Researcher: This site sets nonpolar rings and prolines beside charges of both signs. How does a nanobody cover the greasy part without leaving a polar group stranded or pushing like charges together? The target is a DUF1918 domain-containing protein from Actinomycetes, and its sequence comes first, then the starting nanobody's.

Target: MKAQPGDWLVVHSHIEGRHDRRAEILATGPDGEPPFTVRWTDDEHEGLFFPGPDSQILTPAEQAAHARAEAELIDRVQATIGRTTTDR

Starting nanobody: QVQLVESGGGLVQAGGSLRLSCAASGRTSSINAMGWFRQAPGKERESVAAIIIRYDYLHYADSVKGRFTISRDNSKNTVYLQMNSLKPEDTAVYYCAAVTGSPTTEPRDWAYWGQGTQVTVSS

Modelled complex:
Amino acid sequence: MKAQPGDWLVVHSHIEGRHDRRAEILATGPDGEPPFTVRWTDDEHEGLFFPGPDSQILTPAEQAAHARAEAELIDRVQATIGRTTTDR
Amino acid sequence: QVQLVESGGGLVQAGGSLRLSCAASGRTSSINAMGWFRQAPGKERESVAAIIIRYDYLHYADSVKGRFTISRDNSKNTVYLQMNSLKPEDTAVYYCAAVTGSPTTEPRDWAYWGQGTQVTVSS
């Protein structure tokens, strides 16, 4: 599994009651190989990470697409609210 | 389920050597990494060395590089820690650990642990 700085990762939990964790990849080994130095979004902790079968690498574009889709959903909900208060 | 049993600890003079062993049993085919952590009295458990089986990669803490060597036997169920040029600051309980997911250097990210073996290095 290869990556480059600026990529993102998601670690999927198979344990009941645990949530997926997300991190920004800050550095890689030679030729984009693990281990990765990552910054976790939940606590801003930086550390080494060795990708296993429970992880997925996202490019900056894929991460941006996830953020855009989330923002569009929020905008749709807010536009519905705004339409009832501002539309004439 | 995975069970881990350490052996090989003991008392040794500074500058000496010890070899630790860790035998894994149970569902060992799912293990992605095996490694060694240590905990000295009053200190937090810390990473020492690991074999990342998935990537055929060896990791060492800076404090042990050049002195300690981790290896795995051909059966792939036993890992060893060869500890050379031992110092009093290496005195700790040494724990074998294993993980089936994505390993890190943080103890909390390792799922399976042995009971530990004491290493004492006298001056």
């Amino acid at each position: 599994m290869k990556a480059q700085p600026g990529d993102w990762l998601v670690v999927h939990s198979h344990i009941e009651g645990r949530h997926d964790r997300r991190a920004e990849i800050l550095a890689t080994g030679p030729d984009g190989e693990p281990p990765f130095t990552v910054r976790w979004t939940d606590d801003e902790h930086e550390g080494l990470f060795f990708p296993g079968p429970d992880s997925q690498i996202l490019t900056p574009a894929e991460q941006a697409a996830h953020a855009r889709a989330e923002a569009e959903l929020i905008d749709r909900v807010q536009a519905t609210i705004g339409r009832t208060t501002t539309d004439r | 389920q995975v069970q881990l049993v350490e052996s090989g600890g003991g008392l040794v003079q500074a500058g000496g050597s010890l070899r630790l062993s860790c035998a894994a049993s149970g569902r060992t085919s799912s293990i992605n990494a095996m490694g060694w952590f240590r905990q000295a009295p009053g200190k937090e458990r810390e990473s020492v060395a690991a074999i990342i089986i998935r990537y055929d990669y060896l990791h060492y803490a800076d404090s042990v590089k050049g002195r300690f060597t981790i290896s795995r036997d051909n059966s792939k169920n036993t890992v060893y820690l060869q500890m050379n040029s031992l110092k009093p600051e290496d005195t700790a309980v040494y724990y074998c650990a294993a993980v089936t997911g994505s390993p890190t250097t943080e103890p909390r990210d390792w799922a399976y642990w042995g009971q530990g073996t004491q290493v004492t290095v006298s001056s």

Modeller: Numbering runs sequentially along each chain. Every structure and binding outcome here is computed from models, and none has been tested in the laboratory.

In the starting model, the target's Phe50 is the hub. The binder's Ile52 and Tyr57, both in CDR2, and Pro103 in CDR3 all pack against it. Tyr55 covers Pro34, Phe50 and Pro51. Ser102 handles the polar edge at Gly52 and Asp54, while Arg108 pairs with Asp43 despite lying close to Arg21. I call the best design so far the template.

Researcher: Start with Tyr55→Asn + Tyr57→Gln + Thr105→Ile, two CDR2 substitutions and one in CDR3. Does the binder bind the target better with them?

Modeller: No, it is predicted to bind worse, so the template stays. Tyr55 packs on Pro34, Phe50 and Pro51 and hydrogen-bonds to Pro51's backbone; Tyr57 packs on Pro35 and Phe50; Thr105 rests on Leu48. The variant's own contacts can't be modelled reliably. Probably the loss of two aromatic rings from a nonpolar surface hurts, though the three changes aren't separated.

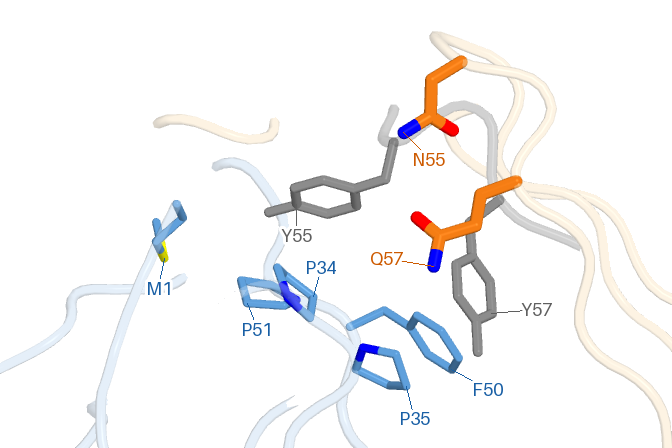
Tyr55→Asn and Tyr57→Gln laid onto the earlier pose, old side chains gray and new ones orange, near the target's Pro34, Pro35, Phe50 and Pro51 in blue. These views use one predicted model apiece and draw its polar contacts as dashes; the description keeps to bonds found in a majority of the models.

Researcher: Next, three neighbours in CDR3: Thr100→Ser + Gly101→Leu + Pro103→Ala. Are they tolerated without loss of affinity?

Modeller: No, affinity is predicted to be lost. In the template, Thr100 grazes Pro53, and Gly101 lightly touches Gly52, Pro53 and Asp54. Pro103 packs on Phe50 and shares a backbone-to-backbone hydrogen bond with it. The new contacts are unresolved. Leucine is much bulkier than glycine and may crowd this spot, but the design can't single it out.

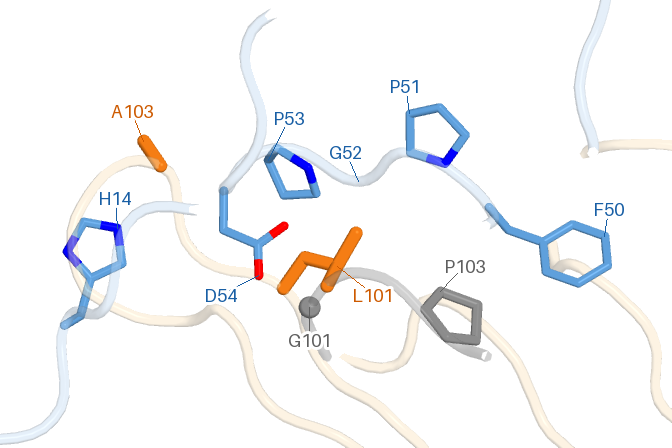
Gly101→Leu and Pro103→Ala laid onto the earlier pose, near the target's Phe50, Gly52, Pro53 and Asp54.

Researcher: For binding to the target, is the Tyr57→His + His59→Tyr + Ser102→Thr variant an upgrade or a downgrade?

Modeller: A downgrade, by prediction. Tyr57 packs on Pro35 and Phe50, and His59, also in CDR2, only brushes Leu48. Ser102 does more: it packs on Phe49 and Pro51, its side chain hydrogen-bonds to Gly52's backbone and to Asp54, and its own backbone bonds to Asp54 too. Threonine keeps the hydroxyl but adds bulk. With no dependable pose for the variant, the cause stays open.

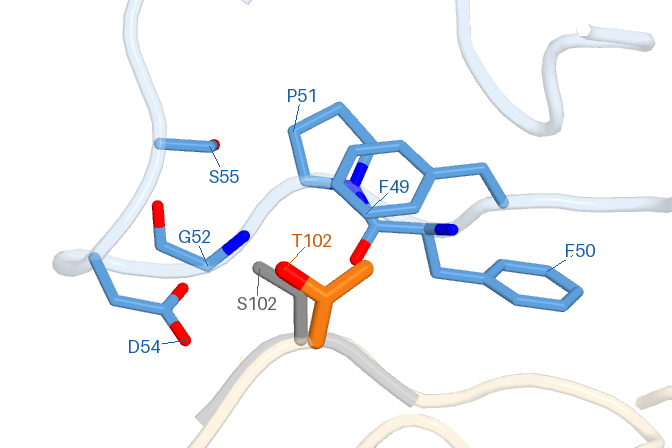
Ser102→Thr laid onto the earlier pose, near the target's Phe49, Pro51, Gly52 and Asp54.

Researcher: Now Tyr55→Phe + Thr100→Tyr + Ser102→Tyr. Does the binder bind the target better with this set?

Modeller: No, worse, according to the models. Phenylalanine keeps Tyr55's ring but lacks the hydroxyl, so it can't make the side-chain hydrogen bond to Pro51's backbone. Tyrosine at 102 puts a large ring where a small serine serves Gly52 and Asp54, and Thr100 had only a light touch on Pro53. The replacement contacts remain uncertain, and so does each substitution's share of the loss.

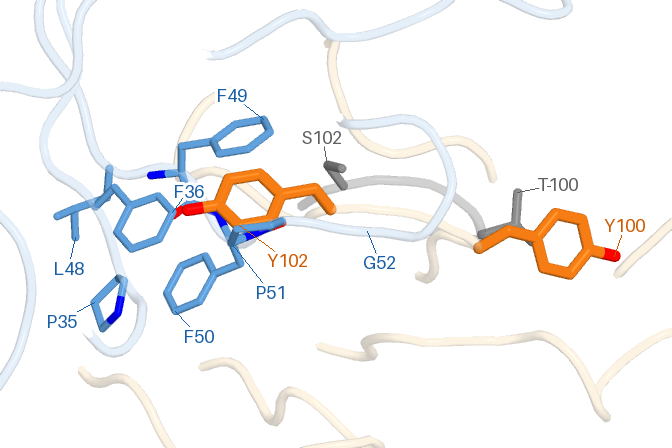
Thr100→Tyr and Ser102→Tyr laid onto the earlier pose, near the target's Phe49, Phe50, Pro51 and Gly52.

Researcher: Take position 102 by itself: Ser102→Val. Is it tolerated without loss of affinity?

Modeller: No, a loss of affinity is predicted, and here a single substitution accounts for it. Valine has no hydroxyl, so the side-chain hydrogen bonds to Gly52's backbone and to Asp54 can't form. That is the likely reason, although the variant's actual contacts aren't modelled with confidence.

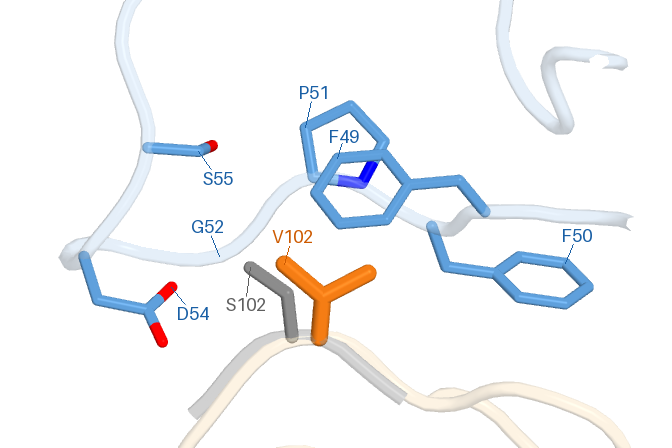
Ser102→Val laid onto the earlier pose, near the target's Phe49, Pro51, Gly52 and Asp54.

Researcher: For binding to the target, is Ile52→Phe + Ser102→Gly + Thr104→His an upgrade or a downgrade?

Modeller: A downgrade is expected. Ile52 packs on Phe50 and Thr104 on Phe49, while Ser102 holds the polar edge. Glycine has no side chain with which to replace the serine's hydrogen bonds, which plausibly contributes. The effects of Phe52 and His104 can't be told apart from it, and none of the new contacts is clear.

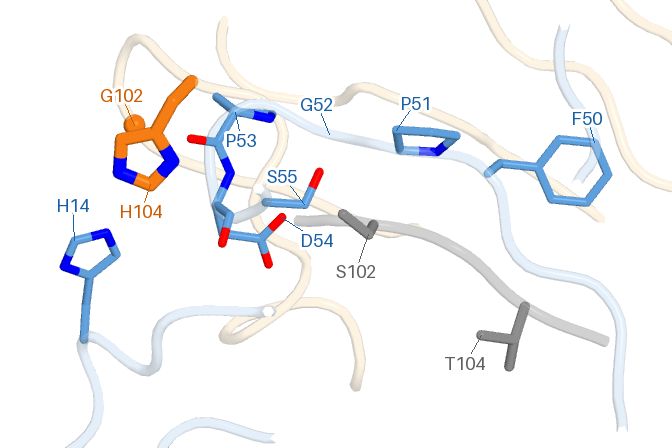
Ser102→Gly and Thr104→His laid onto the earlier pose, near the target's Phe50, Gly52, Pro53 and Asp54.

Researcher: Does the binder bind the target better with Ile52→Met + Glu106→Gln + Asp109→Glu?

Modeller: No, the prediction is worse. Ile52 sits on Phe50; in CDR3, Glu106 lies lightly against His45 and Asp109 against Arg21. Glutamine gives up a negative charge, whereas glutamate at 109 keeps one. The model doesn't settle the new contacts, so I can't say which change costs affinity. The starting design is still the template.

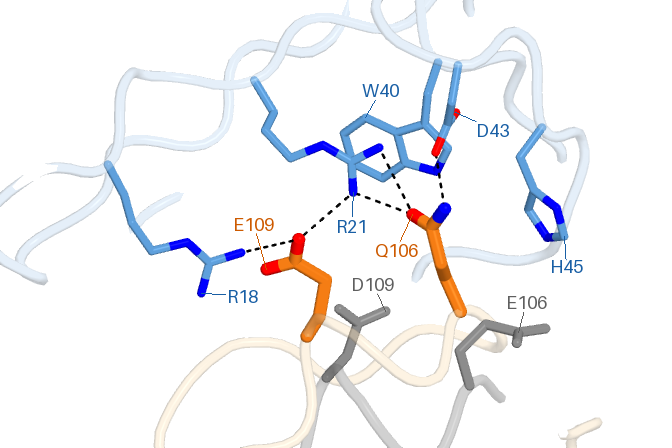
Glu106→Gln and Asp109→Glu, near the target's Arg21, Asp43 and His45.

Researcher: Pro103→Tyr stands alone in the next design. Is it tolerated without loss of affinity?

Modeller: Yes, and predicted affinity improves by a large margin. Yet the contacts look the same in kind: Tyr103, like Pro103, packs on Phe50 and keeps the backbone-to-backbone hydrogen bond. They don't explain the size of the gain. Tyr103 is carried forward in the new template.

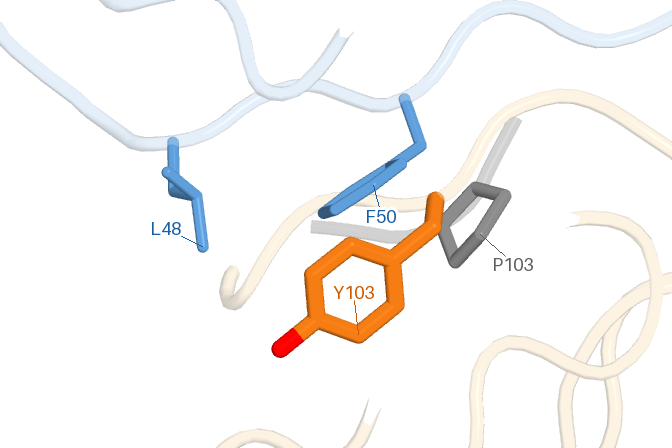
Pro103→Tyr, near the target's Leu48 and Phe50.

Researcher: From that template, is the Thr100→Ile + Tyr103→Lys + Arg108→Tyr variant an upgrade or a downgrade?

Modeller: A downgrade, the models suggest, and the binder settles in a different pose. Ile100 and Lys103 have no lasting contact with the target, so the packing on Phe50 is gone. Arg108 had lain near the like-charged Arg18 and Arg21, with its backbone bonded to Arg18. Tyr108 instead packs on Glu70, Leu73 and Ile74 and hydrogen-bonds to Glu70. A charged lysine probably suits Phe50 poorly, but the three changes are entangled.

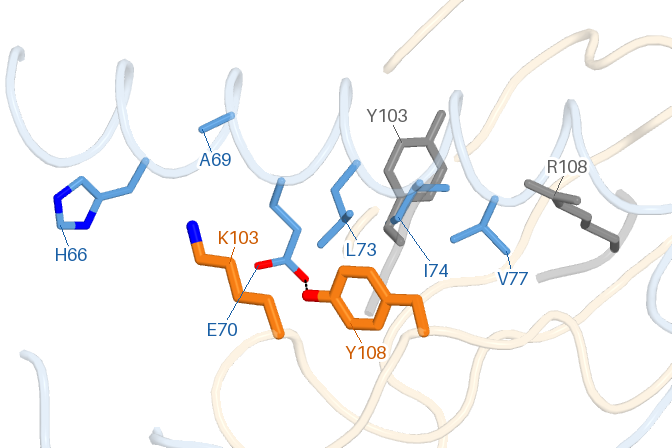
Tyr103→Lys and Arg108→Tyr in the new pose, with the old binder laid over it, near the target's Glu70, Leu73 and Ile74.

Researcher: Back to the Tyr103 template, with Arg54→Phe in CDR2. Does the binder bind the target better?

Modeller: No, about the same, by prediction. Arg54 only skims Pro51, Gly52 and Pro53 in this template, and Phe54 makes no stable contact. Little is there to lose, which fits the flat result. Arg54 stays.

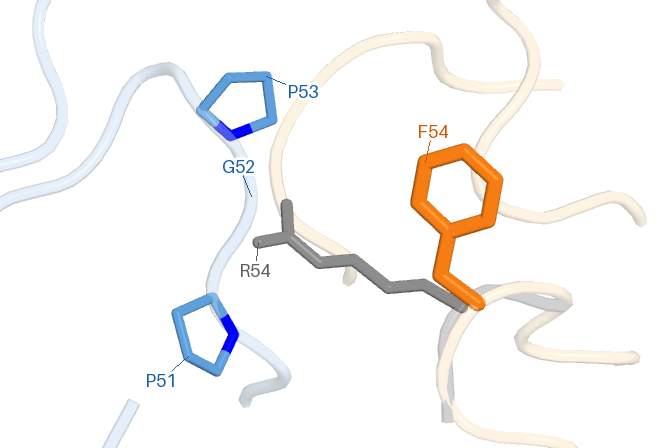
Arg54→Phe, near the target's Pro51, Gly52 and Pro53.

Researcher: Is Tyr103→Leu tolerated without loss of affinity?

Modeller: No, a large loss of affinity is predicted. Tyr103 packs on Phe50 and shares the backbone hydrogen bond; what Leu103 does is not reliably modelled. Leucine is nonpolar too, so simple greasiness doesn't explain the drop, and the contacts offer no better answer.

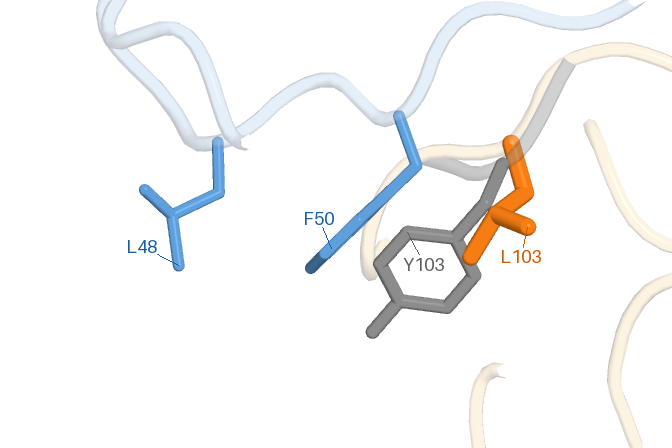
Tyr103→Leu, near the target's Leu48 and Phe50.

Researcher: Asn32→Ser moves to CDR1. For binding to the target, upgrade or downgrade?

Modeller: Neither; the models call it a sideways move. Asn32 merely grazes Pro53, and Ser32 has no persistent contact. So slight a touch probably contributes little. The template is unchanged.

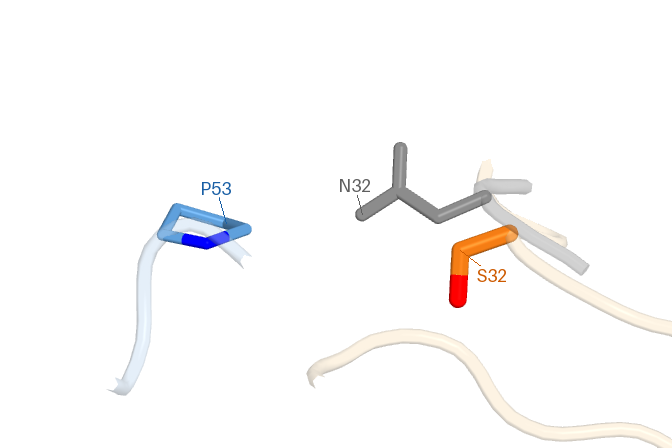
Asn32→Ser, near the target's Pro53.

Researcher: Does the binder bind the target better with Asp109→Gly?

Modeller: No, about the same is predicted, even though Asp109's salt bridge with Arg21 disappears. Elsewhere, Thr105 gains packing on Leu48, which may offset part of the loss. The template keeps Asp109.

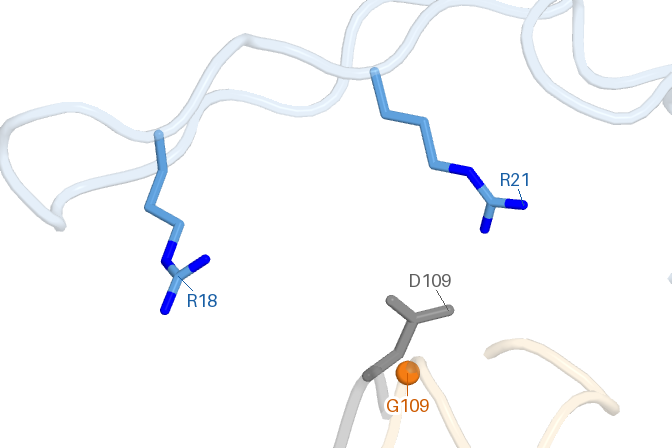
Asp109→Gly, near the target's Arg18 and Arg21.

Researcher: Arg54→Asn + Ser102→Glu + Ala111→Lys: are they tolerated without loss of affinity?

Modeller: No, affinity is predicted to fall. Glu102 still packs on Phe49 and Pro51 and bonds to Ser55 and to the backbones of Asp54 and Ser55, but it no longer bonds to Gly52. It also places a negative charge beside Asp54, a likely penalty. Asn54 and Lys111 drop their predecessors' light touches, on Pro51 to Pro53 and on His14, and Tyr55 loses its packing on Pro51. The shares remain unknown.

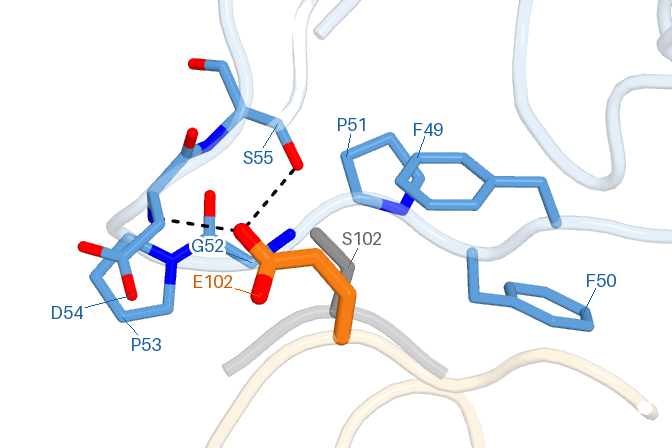
Ser102→Glu, near the target's Phe49, Gly52, Asp54 and Ser55.

Researcher: Is the Asn32→Asp + Thr104→Arg + Glu106→Ser variant an upgrade or a downgrade?

Modeller: A downgrade, by prediction. Thr104's packing on Phe49 gives way to an arginine close to Arg21, where like charges should repel. Ser106 loses Glu106's hydrogen bond to His45, and Asp32 loses the faint touch on Pro53. Arg54 gains packing on Pro53, and Thr105 gains two hydrogen bonds to Leu48, one from its backbone and one from its side chain, but these evidently don't compensate.

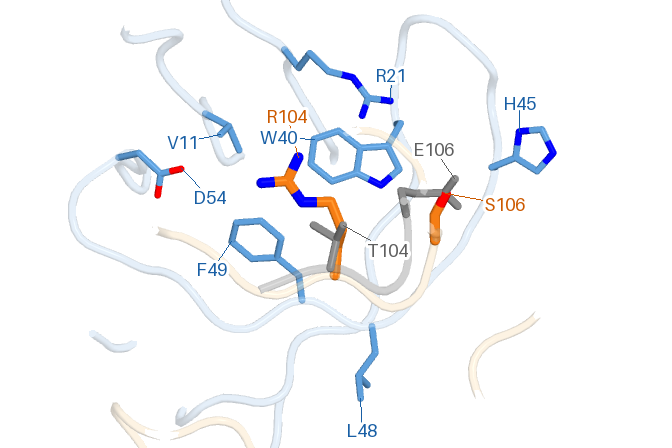
Thr104→Arg and Glu106→Ser, near the target's Arg21, His45 and Phe49.

Researcher: Does the binder bind the target better with Tyr103→Pro + Thr105→Leu + Glu106→Asp?

Modeller: No, about the same in the models. Pro103 keeps both the packing and the backbone bond at Phe50. Leu105 packs on Leu48, a sensible nonpolar match, while Asp106 loses the bond to His45. Arg54 gains a hydrogen bond to Pro51's backbone and packing on Gly52; His59 leaves Leu48. Gains and losses may roughly cancel. The template still carries Tyr103.

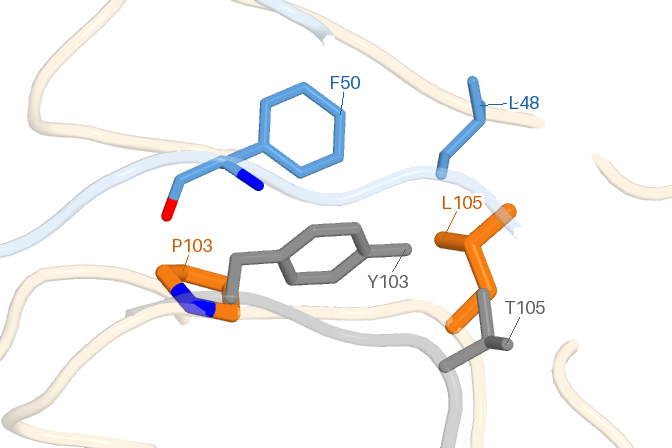
Tyr103→Pro and Thr105→Leu, near the target's Leu48 and Phe50.

Researcher: Now Asn32→Ser + Arg54→Phe + Tyr103→Ala. Are they tolerated without loss of affinity?

Modeller: Yes, and predicted affinity even improves. Ala103 retains the packing and backbone bond at Phe50. Ser32 grazes Pro53, and Phe54 just touches Pro51. His59 shifts its packing from Leu48 to Phe50, and Thr105 packs on Leu48, while Tyr55's bond to Pro51's backbone and Thr104's packing on Phe49 vanish. Ser32 and Phe54 were each neutral alone, so Ala103 or the combination may matter, but nothing isolates it. All three go into the template.

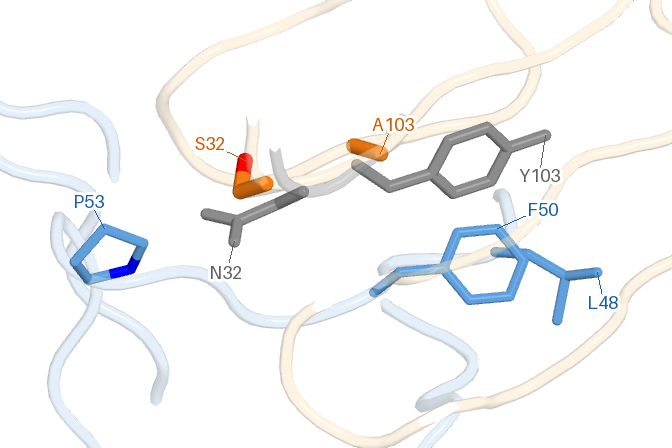
Asn32→Ser and Tyr103→Ala, near the target's Leu48, Phe50 and Pro53.

Researcher: On that template, is Tyr55→Trp + Gly101→Ala + Thr104→Asp an upgrade or a downgrade?

Modeller: A downgrade, and a large one by prediction. Tyr55 packs on Pro34 and Pro51, while Gly101 and Thr104 make only light contacts around them. Tryptophan is bigger than tyrosine, and aspartate brings a charge near Phe49 and Phe50; either could hurt. No trustworthy pose shows which does.

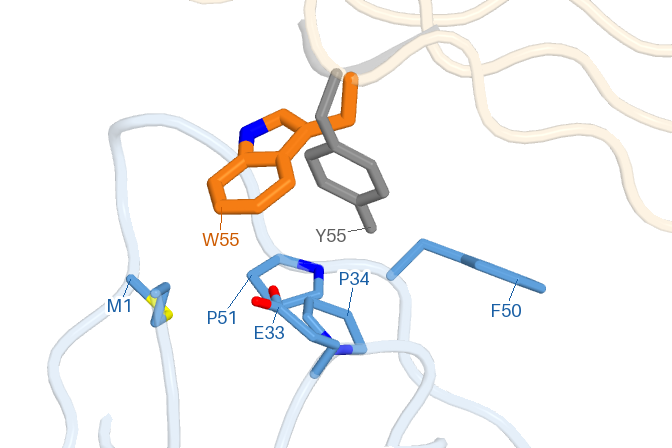
Tyr55→Trp laid onto the earlier pose, near the target's Pro34, Phe50 and Pro51.

Researcher: And Met34→Val + Tyr55→Ile + Thr100→Ser: does the binder bind the target better?

Modeller: Yes, better, the models predict. Ile55 packs on Pro34 and Pro51 just as Tyr55 does, a reasonable nonpolar match. Residue 34, in CDR1, has no stable target contact before or after, and Ser100 grazes Pro53 as Thr100 did. The contacts therefore don't explain the gain, and no single substitution can claim it. All three are carried forward.

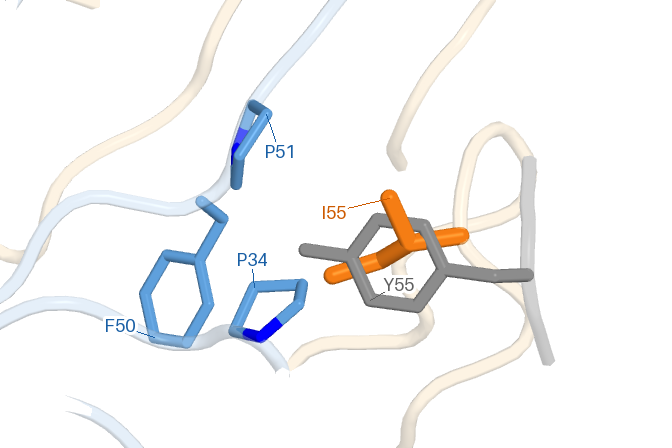
Tyr55→Ile, near the target's Pro34, Phe50 and Pro51.

Researcher: Which design ends up best overall, and what does it carry?

Modeller: This last one, predicted to bind far better than the start. It combines Asn32→Ser, Met34→Val, Arg54→Phe, Tyr55→Ile, Thr100→Ser and Pro103→Ala.

Final nanobody: QVQLVESGGGLVQAGGSLRLSCAASGRTSSISAVGWFRQAPGKERESVAAIIIFIDYLHYADSVKGRFTISRDNSKNTVYLQMNSLKPEDTAVYYCAAVSGSATTEPRDWAYWGQGTQVTVSS

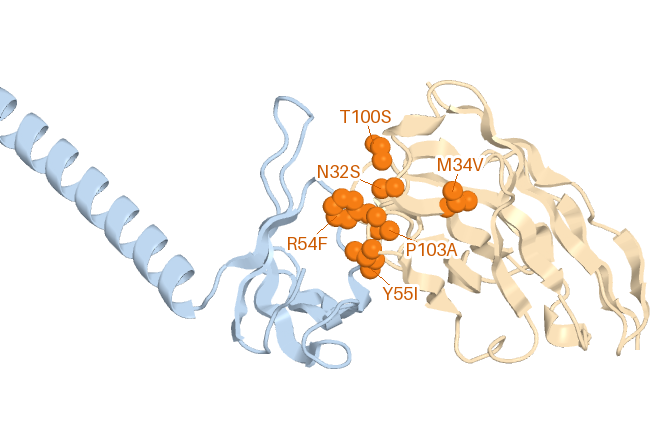
The whole final complex, target pale blue and binder pale orange, with the side chains that differ from the start shown as orange spheres.

Researcher: So what does this target want from a binder?

Modeller: The predictions favor a compact nonpolar cover over Phe50 and its prolines. In the final model, Ile52, Tyr57, His59 and Ala103 pack on Phe50, with Tyr57 also reaching Pro35. Ile55 covers Pro34 and Pro51, and Phe54 lies on Pro51, Gly52 and Pro53. Replacements at 52 and 57 were tried only in groups, and every such group fared worse, so keeping Ile and Tyr there is prudent rather than proven.

Position 55 needs nonpolar contact but not necessarily a ring: isoleucine sits in the best design, while asparagine, phenylalanine and tryptophan appeared in weaker ones, always with other changes. Position 103 resists a simple rule. Tyrosine far outdid proline in the starting design and leucine was far worse than tyrosine, yet alanine works in the final combination.

Position 102 gives the steadiest lesson: keep the small, polar serine that serves Gly52 and Asp54. Valine alone was worse, as was every group containing another replacement. On the charged side, keep Arg108 facing Asp43 and Glu106 bonded to His45, though that second bond seems helpful rather than essential. Avoid adding negative charge beside Asp54 or positive charge beside Arg21; both cautions rest on grouped substitutions, so hold them loosely.